The surface that the binder covers on the bacterial glycine cleavage system H protein is a patch of helices and loops, where acidic side chains lie among small hydrophobic and polar ones. The binder is a nanobody of 119 residues, and both chains are numbered sequentially, without an antibody numbering scheme. Every structure and binding effect described here is computed rather than measured.

Target sequence: MDLSTLKFTKTHEWISVSADGAGALVGISDYAQESLGDVTYVELPKPGKAMKQGDVLATVESVKAASDIFAPAAGTVEAVNDVLTGTPEVINASPYEEGWICRLTLDAGSMEAALASGSLMDAAAYGEFCKGLSE

Starting nanobody: QVQLQESGGGLVQSGGSLRLSCAASRNIFSLNWIGWYRQAPGNQRELVASIRSRDRTNYVDSVKGRFTISRDIAENTVYLQMNSLNPEDTAVYYCKGLIVSERTVDAYWGKGTQVTVSS

Structure prediction before any mutation:
Amino acid sequence: MDLSTLKFTKTHEWISVSADGAGALVGISDYAQESLGDVTYVELPKPGKAMKQGDVLATVESVKAASDIFAPAAGTVEAVNDVLTGTPEVINASPYEEGWICRLTLDAGSMEAALASGSLMDAAAYGEFCKGLSE
Amino acid sequence: QVQLQESGGGLVQSGGSLRLSCAASRNIFSLNWIGWYRQAPGNQRELVASIRSRDRTNYVDSVKGRFTISRDIAENTVYLQMNSLNPEDTAVYYCKGLIVSERTVDAYWGKGTQVTVSS
């Protein structure tokens, strides 16, 4: 996966839009998994569930904390990463690849709306955002 | 297929130190995440420490500052240095490794090594 094409939220979700623009993968950033510590459980959404931007998509539990994962854009849950049910620590090992959480079918215009809202950052902006948090 | 073998357990007095080793049958660089777990009698196996890419580490609060996880790529080994041991640290210690490839995630466990801390 080319990380330079991802968009990020202030709550540390990433979204990777498919080449045809109709779908997207969603996960949490390397910063997020580092902050959470070792992930022990993921509550995944059911396929078919409709999401508005900002809805709770999933919950990640770690040895330190639990955190809600919010939908970066509106869409419907197409698939979930079933590996996380038995091996949630793959989020720590590979947050941008095998540690994906959910695939969405994007609602028409939802990425445009999400970008227009100002809630999404490219990788460079997200890197700067994270530097401000660790100070 | 990966085989993991723990060693270095034993009996130690409270306040003492032990160093556990987890030897891998293949290059440990291929293990994307490696963790040490422990299991006391009657309890569930619990994660205590982990190490992953760029030697990033995590610890549970009960061992932070006392335990150190590290690895030696040349020796194909992950270590758990355990200092300031107390009787509550008594358990069987296991290592676990993940291999993450393009379409698969494989998990491997060692057979465990006993650590007993006397008061």

Each mutant is built on, and compared with, the best design so far, called the baseline. All changes are to the binder. The first baseline is the starting nanobody, which the model cannot place on the target with confidence.

The mutant W33D/R103Y replaces a CDR1 tryptophan and a CDR3 arginine, neither of which has known contacts. Weaker binding to the target is computed, and it is set aside. Its placement is also uncertain, so the structure offers no explanation, although a shift toward negative charge plausibly suits an acidic surface poorly.

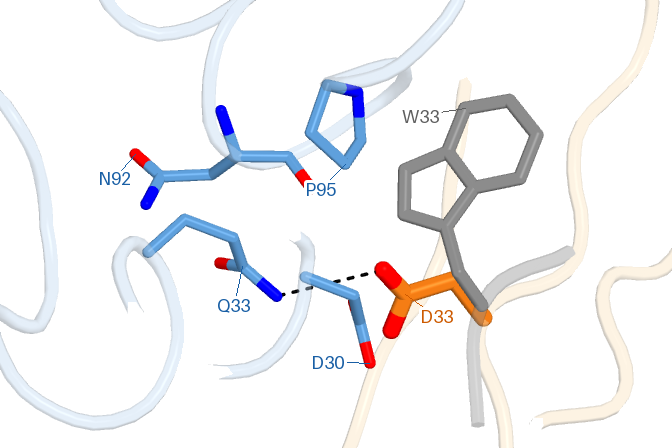
W33D near target D30, Q33, N92 and P95, with the old binder laid onto the new pose, the old side chain gray, the new one orange and target residues blue. Here and below, any dashes link polar atoms that lie close in one sampled model; some don't hold up in repeat predictions, and the text doesn't count them.

R52K/V100I makes conservative changes in CDR2 and CDR3, again at positions with no assignable contacts. The mutant shows better predicted binding and becomes the baseline. A well-defined complex now emerges, in which K52 forms a salt bridge with target E34 and lies against target N92, while I100 rests on target E98. Lysine may fit beside E34 more easily than the bulkier arginine, but this mutant alone cannot separate the two changes.

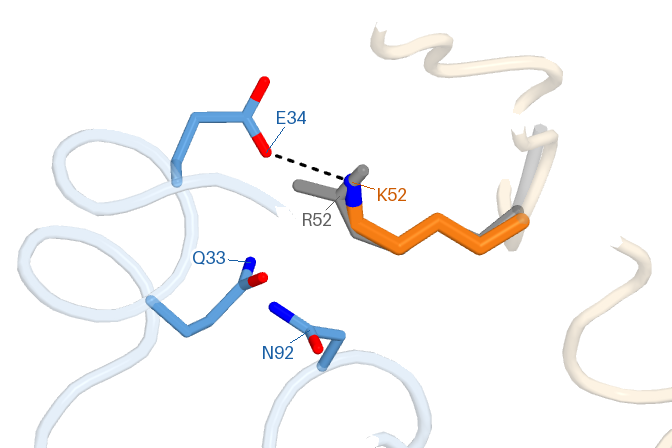
R52K with target Q33, E34 and N92.

S50N/R56K/V105E alters three contacting residues. In CDR2, S50 hydrogen-bonds to target D38 and R56 forms salt bridges with target D30 and E34; in CDR3, V105 packs against target V83, V90 and E98. The combination is predicted to be very harmful to binding, and the baseline stands. No reliable complex remains. Glutamate probably sits badly between two valines and another acid, and lysine may bridge two carboxylates less well than arginine does.

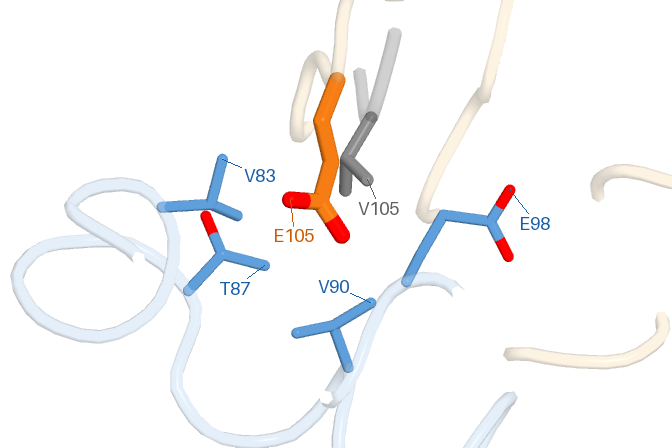
V105E with target V83, T87, V90 and E98, the mutant laid onto the baseline's pose.

In N32S/I100V/E102Y, the outgoing N32 of CDR1 grazes target A93, I100 rests on target E98, and E102 of CDR3 just reaches that same glutamate. This mutant is expected to perform on par with the baseline and is not adopted. All three replacements keep those contacts, and binder R103 gains a backbone hydrogen bond to target E98. Because valine returns without evident cost, the earlier gain probably owes more to K52 than to I100.

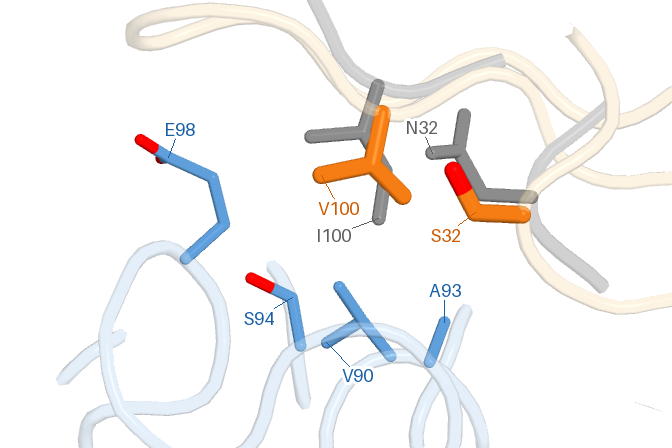
I100V and N32S with target V90, A93, S94 and E98.

N32H/L98A changes the asparagine at the edge of target A93, together with a CDR3 leucine that packs against target T87 and E89. Much weaker binding is computed, so neither change is kept. The model no longer settles on a placement. Alanine probably leaves a gap where leucine meets the target, though the larger histidine may also contribute.

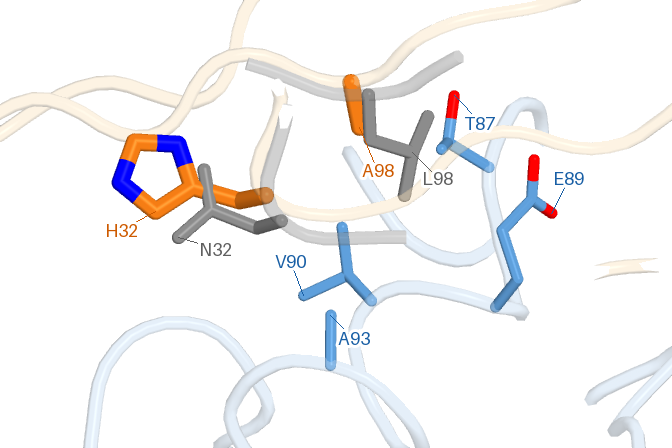
L98A and N32H with target T87, E89, V90 and A93.

F29L/I100V involves a CDR1 phenylalanine with no consistent target contact and the isoleucine on target E98. The mutant shows essentially unchanged predicted binding, and the baseline stays. L29 remains off the interface and V100 still packs against target E98, which again suggests that either β-branched side chain serves at position 100.

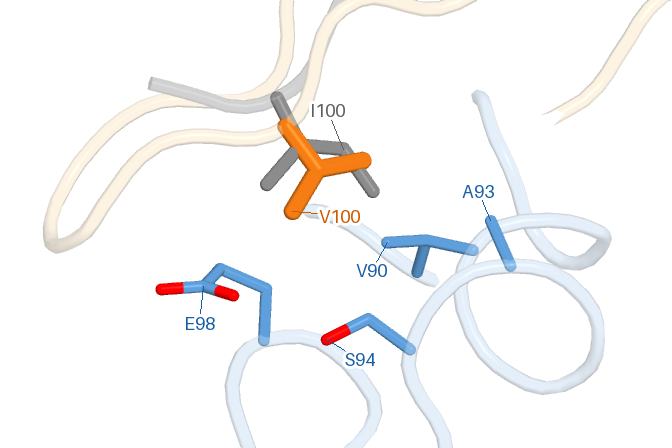
I100V with target V90, A93, S94 and E98.

I100V/R103E shortens the same isoleucine on target E98 and reverses the charge of R103, which has no lasting contact in the baseline. The pair is predicted to harm binding and is discarded. Its position on the target is uncertain. Since V100 is tolerated in two other mutants, E103 is the likelier cause, perhaps through repulsion from target E98.

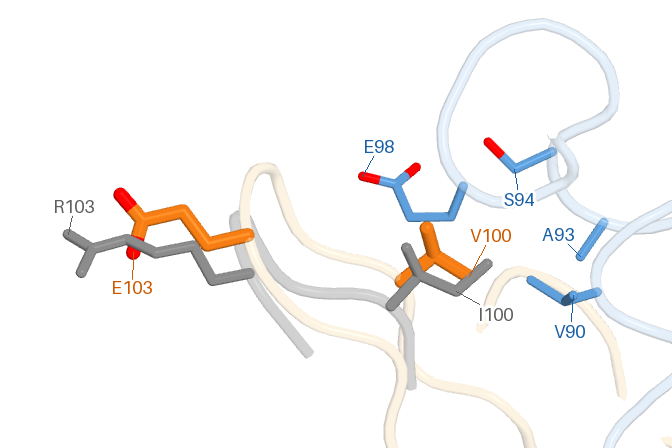
I100V and R103E with target V90, A93, S94 and E98.

K96R/R103G exchanges a CDR3 lysine, salt-bridged to target E89, and removes the side chain of the non-contacting R103. In the model this mutant outperforms the baseline and replaces it. R96 keeps the salt bridge and also packs against target E89, while G103 makes a backbone hydrogen bond to target E98. The broad guanidinium group may engage the acid more fully, and glycine may ease the loop's approach; either could account for the gain.

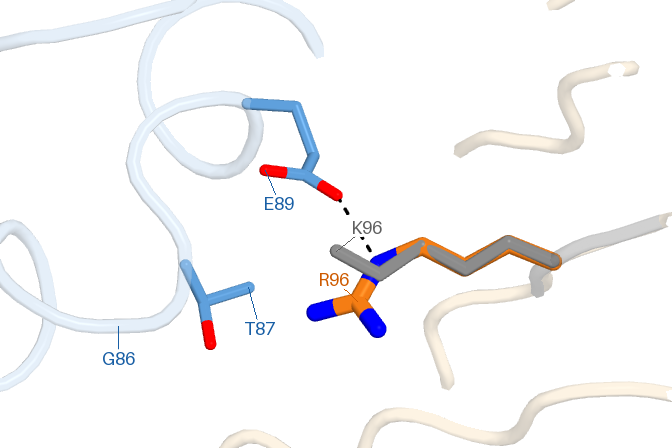
K96R with target G86, T87 and E89.

W33Y/S50G/L98V shrinks three interface residues. W33 hydrogen-bonds to target D38 and packs against target D38, E89 and A93; S50 also hydrogen-bonds to target D38; and L98 covers target T87, E89 and V90. Computed binding is much weaker, and the changes are dropped. The mutant has no dependable placement, probably because both hydrogen bonds to the aspartate are disturbed while packing surface is lost.

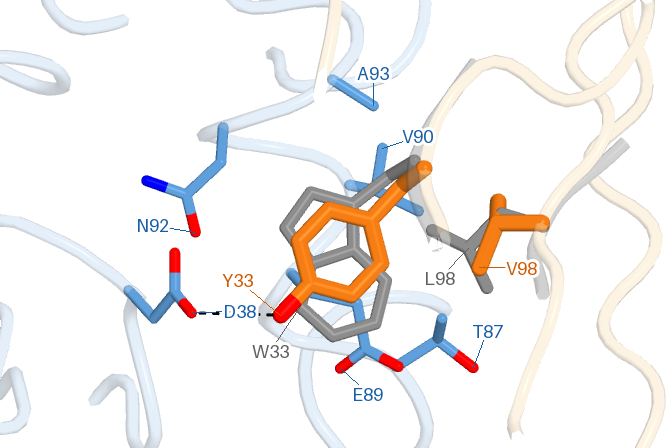
W33Y and L98V with target D38, T87, E89, V90, N92 and A93.

W33S/R56T puts small hydroxyl-bearing residues in place of the tryptophan on target D38, E89 and A93 and the arginine bridging target D30 and E34. The mutant shows far poorer predicted binding and is not retained. The complex is again poorly defined. Serine cannot cover the area of an indole ring, and threonine has neither the reach nor the charge of arginine, so both changes probably contribute.

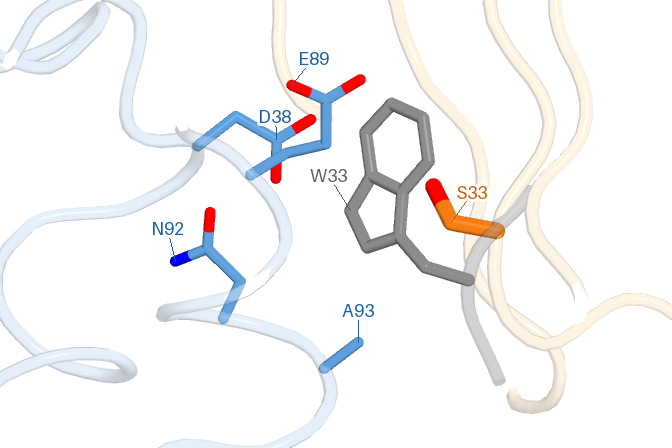
W33S with target D38, E89, N92 and A93.

L98M/I100L keeps two CDR3 positions hydrophobic. In the baseline, L98 lies against target T87, E89 and V90, and I100 against target V90 and E98. The exchange is predicted to be detrimental to binding, leaving the baseline in place. Both new side chains reach target A93, but M98 loses target T87 and L100 loses target V90. Shape therefore seems to matter here as well as hydrophobicity.

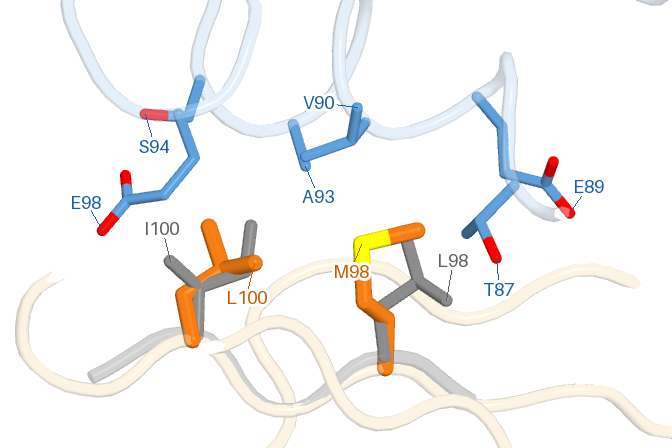
L98M and I100L with target T87, E89, V90, A93, S94 and E98.

F29S/I34V/A107P changes two CDR1 residues with no regular target contact and a CDR3 alanine that brushes target T87. This mutant is expected to perform better than the baseline and is carried forward. S29 and V34 stay clear of the target, P107 only brushes target T87, and I100 loses its packing on target V90. The contacts do not explain the gain, though proline might stiffen the loop usefully.

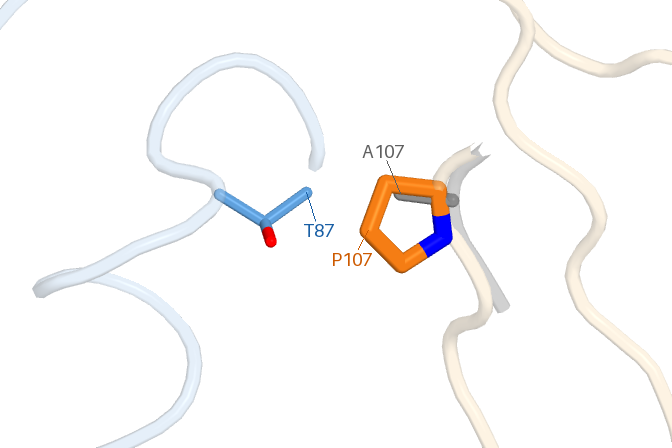
A107P with target T87.

I100Y/G103F introduces aromatic rings in place of the isoleucine resting on target E98 and the glycine that now only skims it. Much weaker binding is computed, and the baseline is kept. The model cannot position the mutant reliably. The rings may crowd this part of CDR3 against the target, or the loop may miss the backbone freedom of glycine.

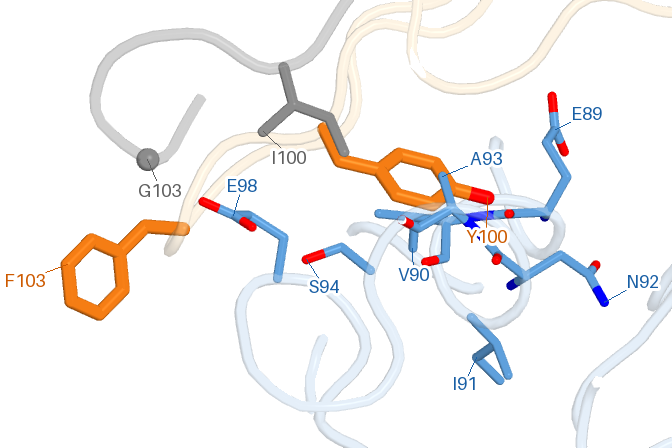
G103F and I100Y with target E89, V90, I91, N92, A93, S94 and E98, the mutant laid onto the baseline's pose.

S30I/S101E/T104S alters one CDR1 and two CDR3 residues, none in sustained contact with the target. The mutant shows better predicted binding and becomes the baseline. The new residues make no sustained contact either, so the interface leaves the gain unexplained. E101 does indicate that an added acid can be tolerated away from the contact surface.

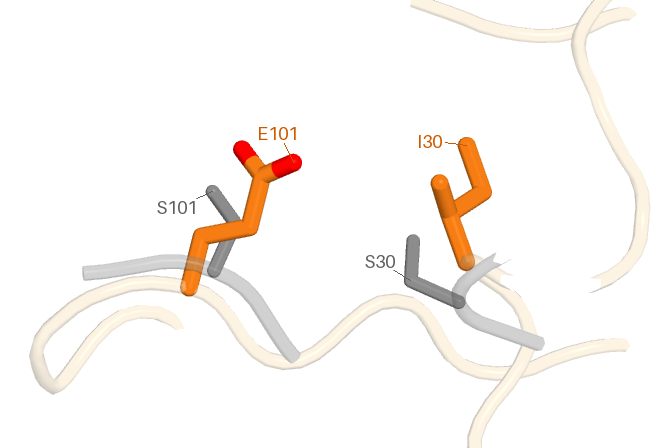
S101E and S30I, with no target residue close enough to be drawn.

L98F/P107V enlarges the leucine on target T87, E89 and V90 and replaces the proline at the fringe of target T87. The pair is predicted to be strongly harmful to binding and is rejected. F98 keeps the leucine's partners and adds target A93, V107 still brushes target T87, and framework Y37 gains a hydrogen bond to target E89. However, binder R96 loses a hydrogen bond to the backbone of target G86, and binder V105 comes off target E98. The ring may displace its neighbours, or the loop may depend on proline; in either case, new contacts do not guarantee a better prediction.

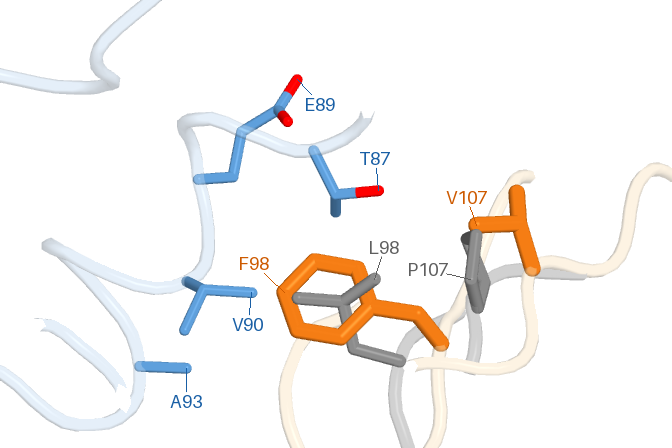
L98F and P107V with target T87, E89, V90 and A93.

N32F/N58Y/G103N enlarges three residues that make only marginal contact: N32 with target A93, N58 of CDR2 with target G37 and D38, and G103 with target E98. The mutant is expected to perform far worse than the baseline, which stays. It lacks a trustworthy placement. These rim positions may have little spare room, but no single change can be blamed.

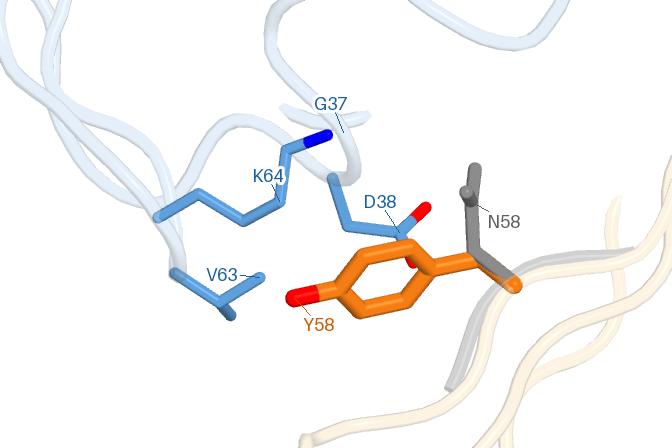
N58Y with target G37, D38, V63 and K64, the mutant laid onto the baseline's pose.

W33L/S50G/R54Y replaces both residues that hydrogen-bond to target D38, of which W33 also packs against target D38 and E89, along with a CDR2 arginine that grazes target D30. Computed binding is much weaker, and the changes are not taken up. No convincing complex forms in the model. Neither leucine nor glycine offers a side-chain hydrogen-bond donor to the aspartate, and losing the charge of R54 may add to the cost.

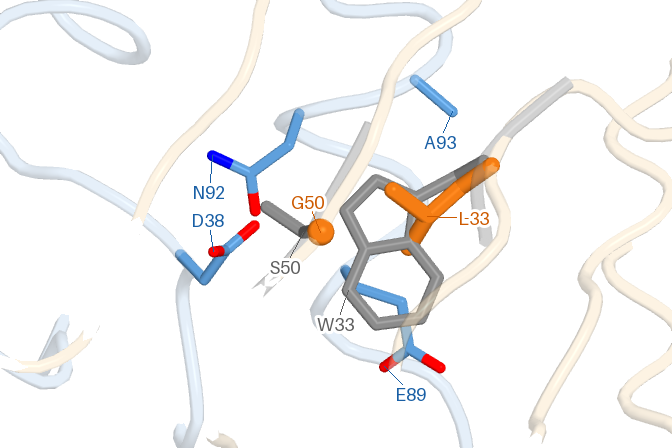
W33L and S50G with target D38, E89, N92 and A93, the mutant laid onto the baseline's pose.

The best design overall carries F29S/S30I/I34V/R52K/K96R/V100I/S101E/R103G/T104S/A107P. It is predicted to bind far better than the starting nanobody, and its interface is modelled with confidence.

Final nanobody: QVQLQESGGGLVQSGGSLRLSCAASRNISILNWVGWYRQAPGNQRELVASIKSRDRTNYVDSVKGRFTISRDIAENTVYLQMNSLNPEDTAVYYCRGLIIEEGSVDPYWGKGTQVTVSS

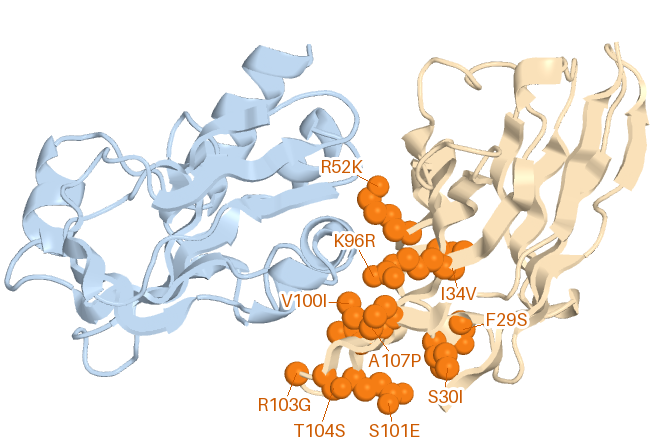
The whole final complex, with the target pale blue, the binder pale orange and the side chains that differ from the start as orange spheres.

On this target, the predictions favor a binder that meets the acidic residues with positive charges and hydrogen-bond donors. Binder K52 pairs with target E34, R56 bridges target D30 and E34, and R96 engages target E89 and the backbone of target G86. Target D38 accepts hydrogen bonds from binder W33 and S50, with the tryptophan also providing broad packing.

The favored packing residues are otherwise medium-sized and aliphatic: leucine at binder position 98 over target T87, E89 and V90; valine at 105 over target V83, T87, V90 and E98; and isoleucine or valine at 100 against target E98. Framework L47 and V60 complete the interface against target D38 and V63, respectively, but remain untested. Glycine at binder position 103 and proline at 107 accompany predicted gains.

The predictions argue against replacing binder W33, S50, R56 or L98, placing acids at 103 or 105, and adding aromatic bulk at 32, 58, 100 or 103. Because every mutant combines changes, these preferences are inferences from groups of changes rather than isolated effects.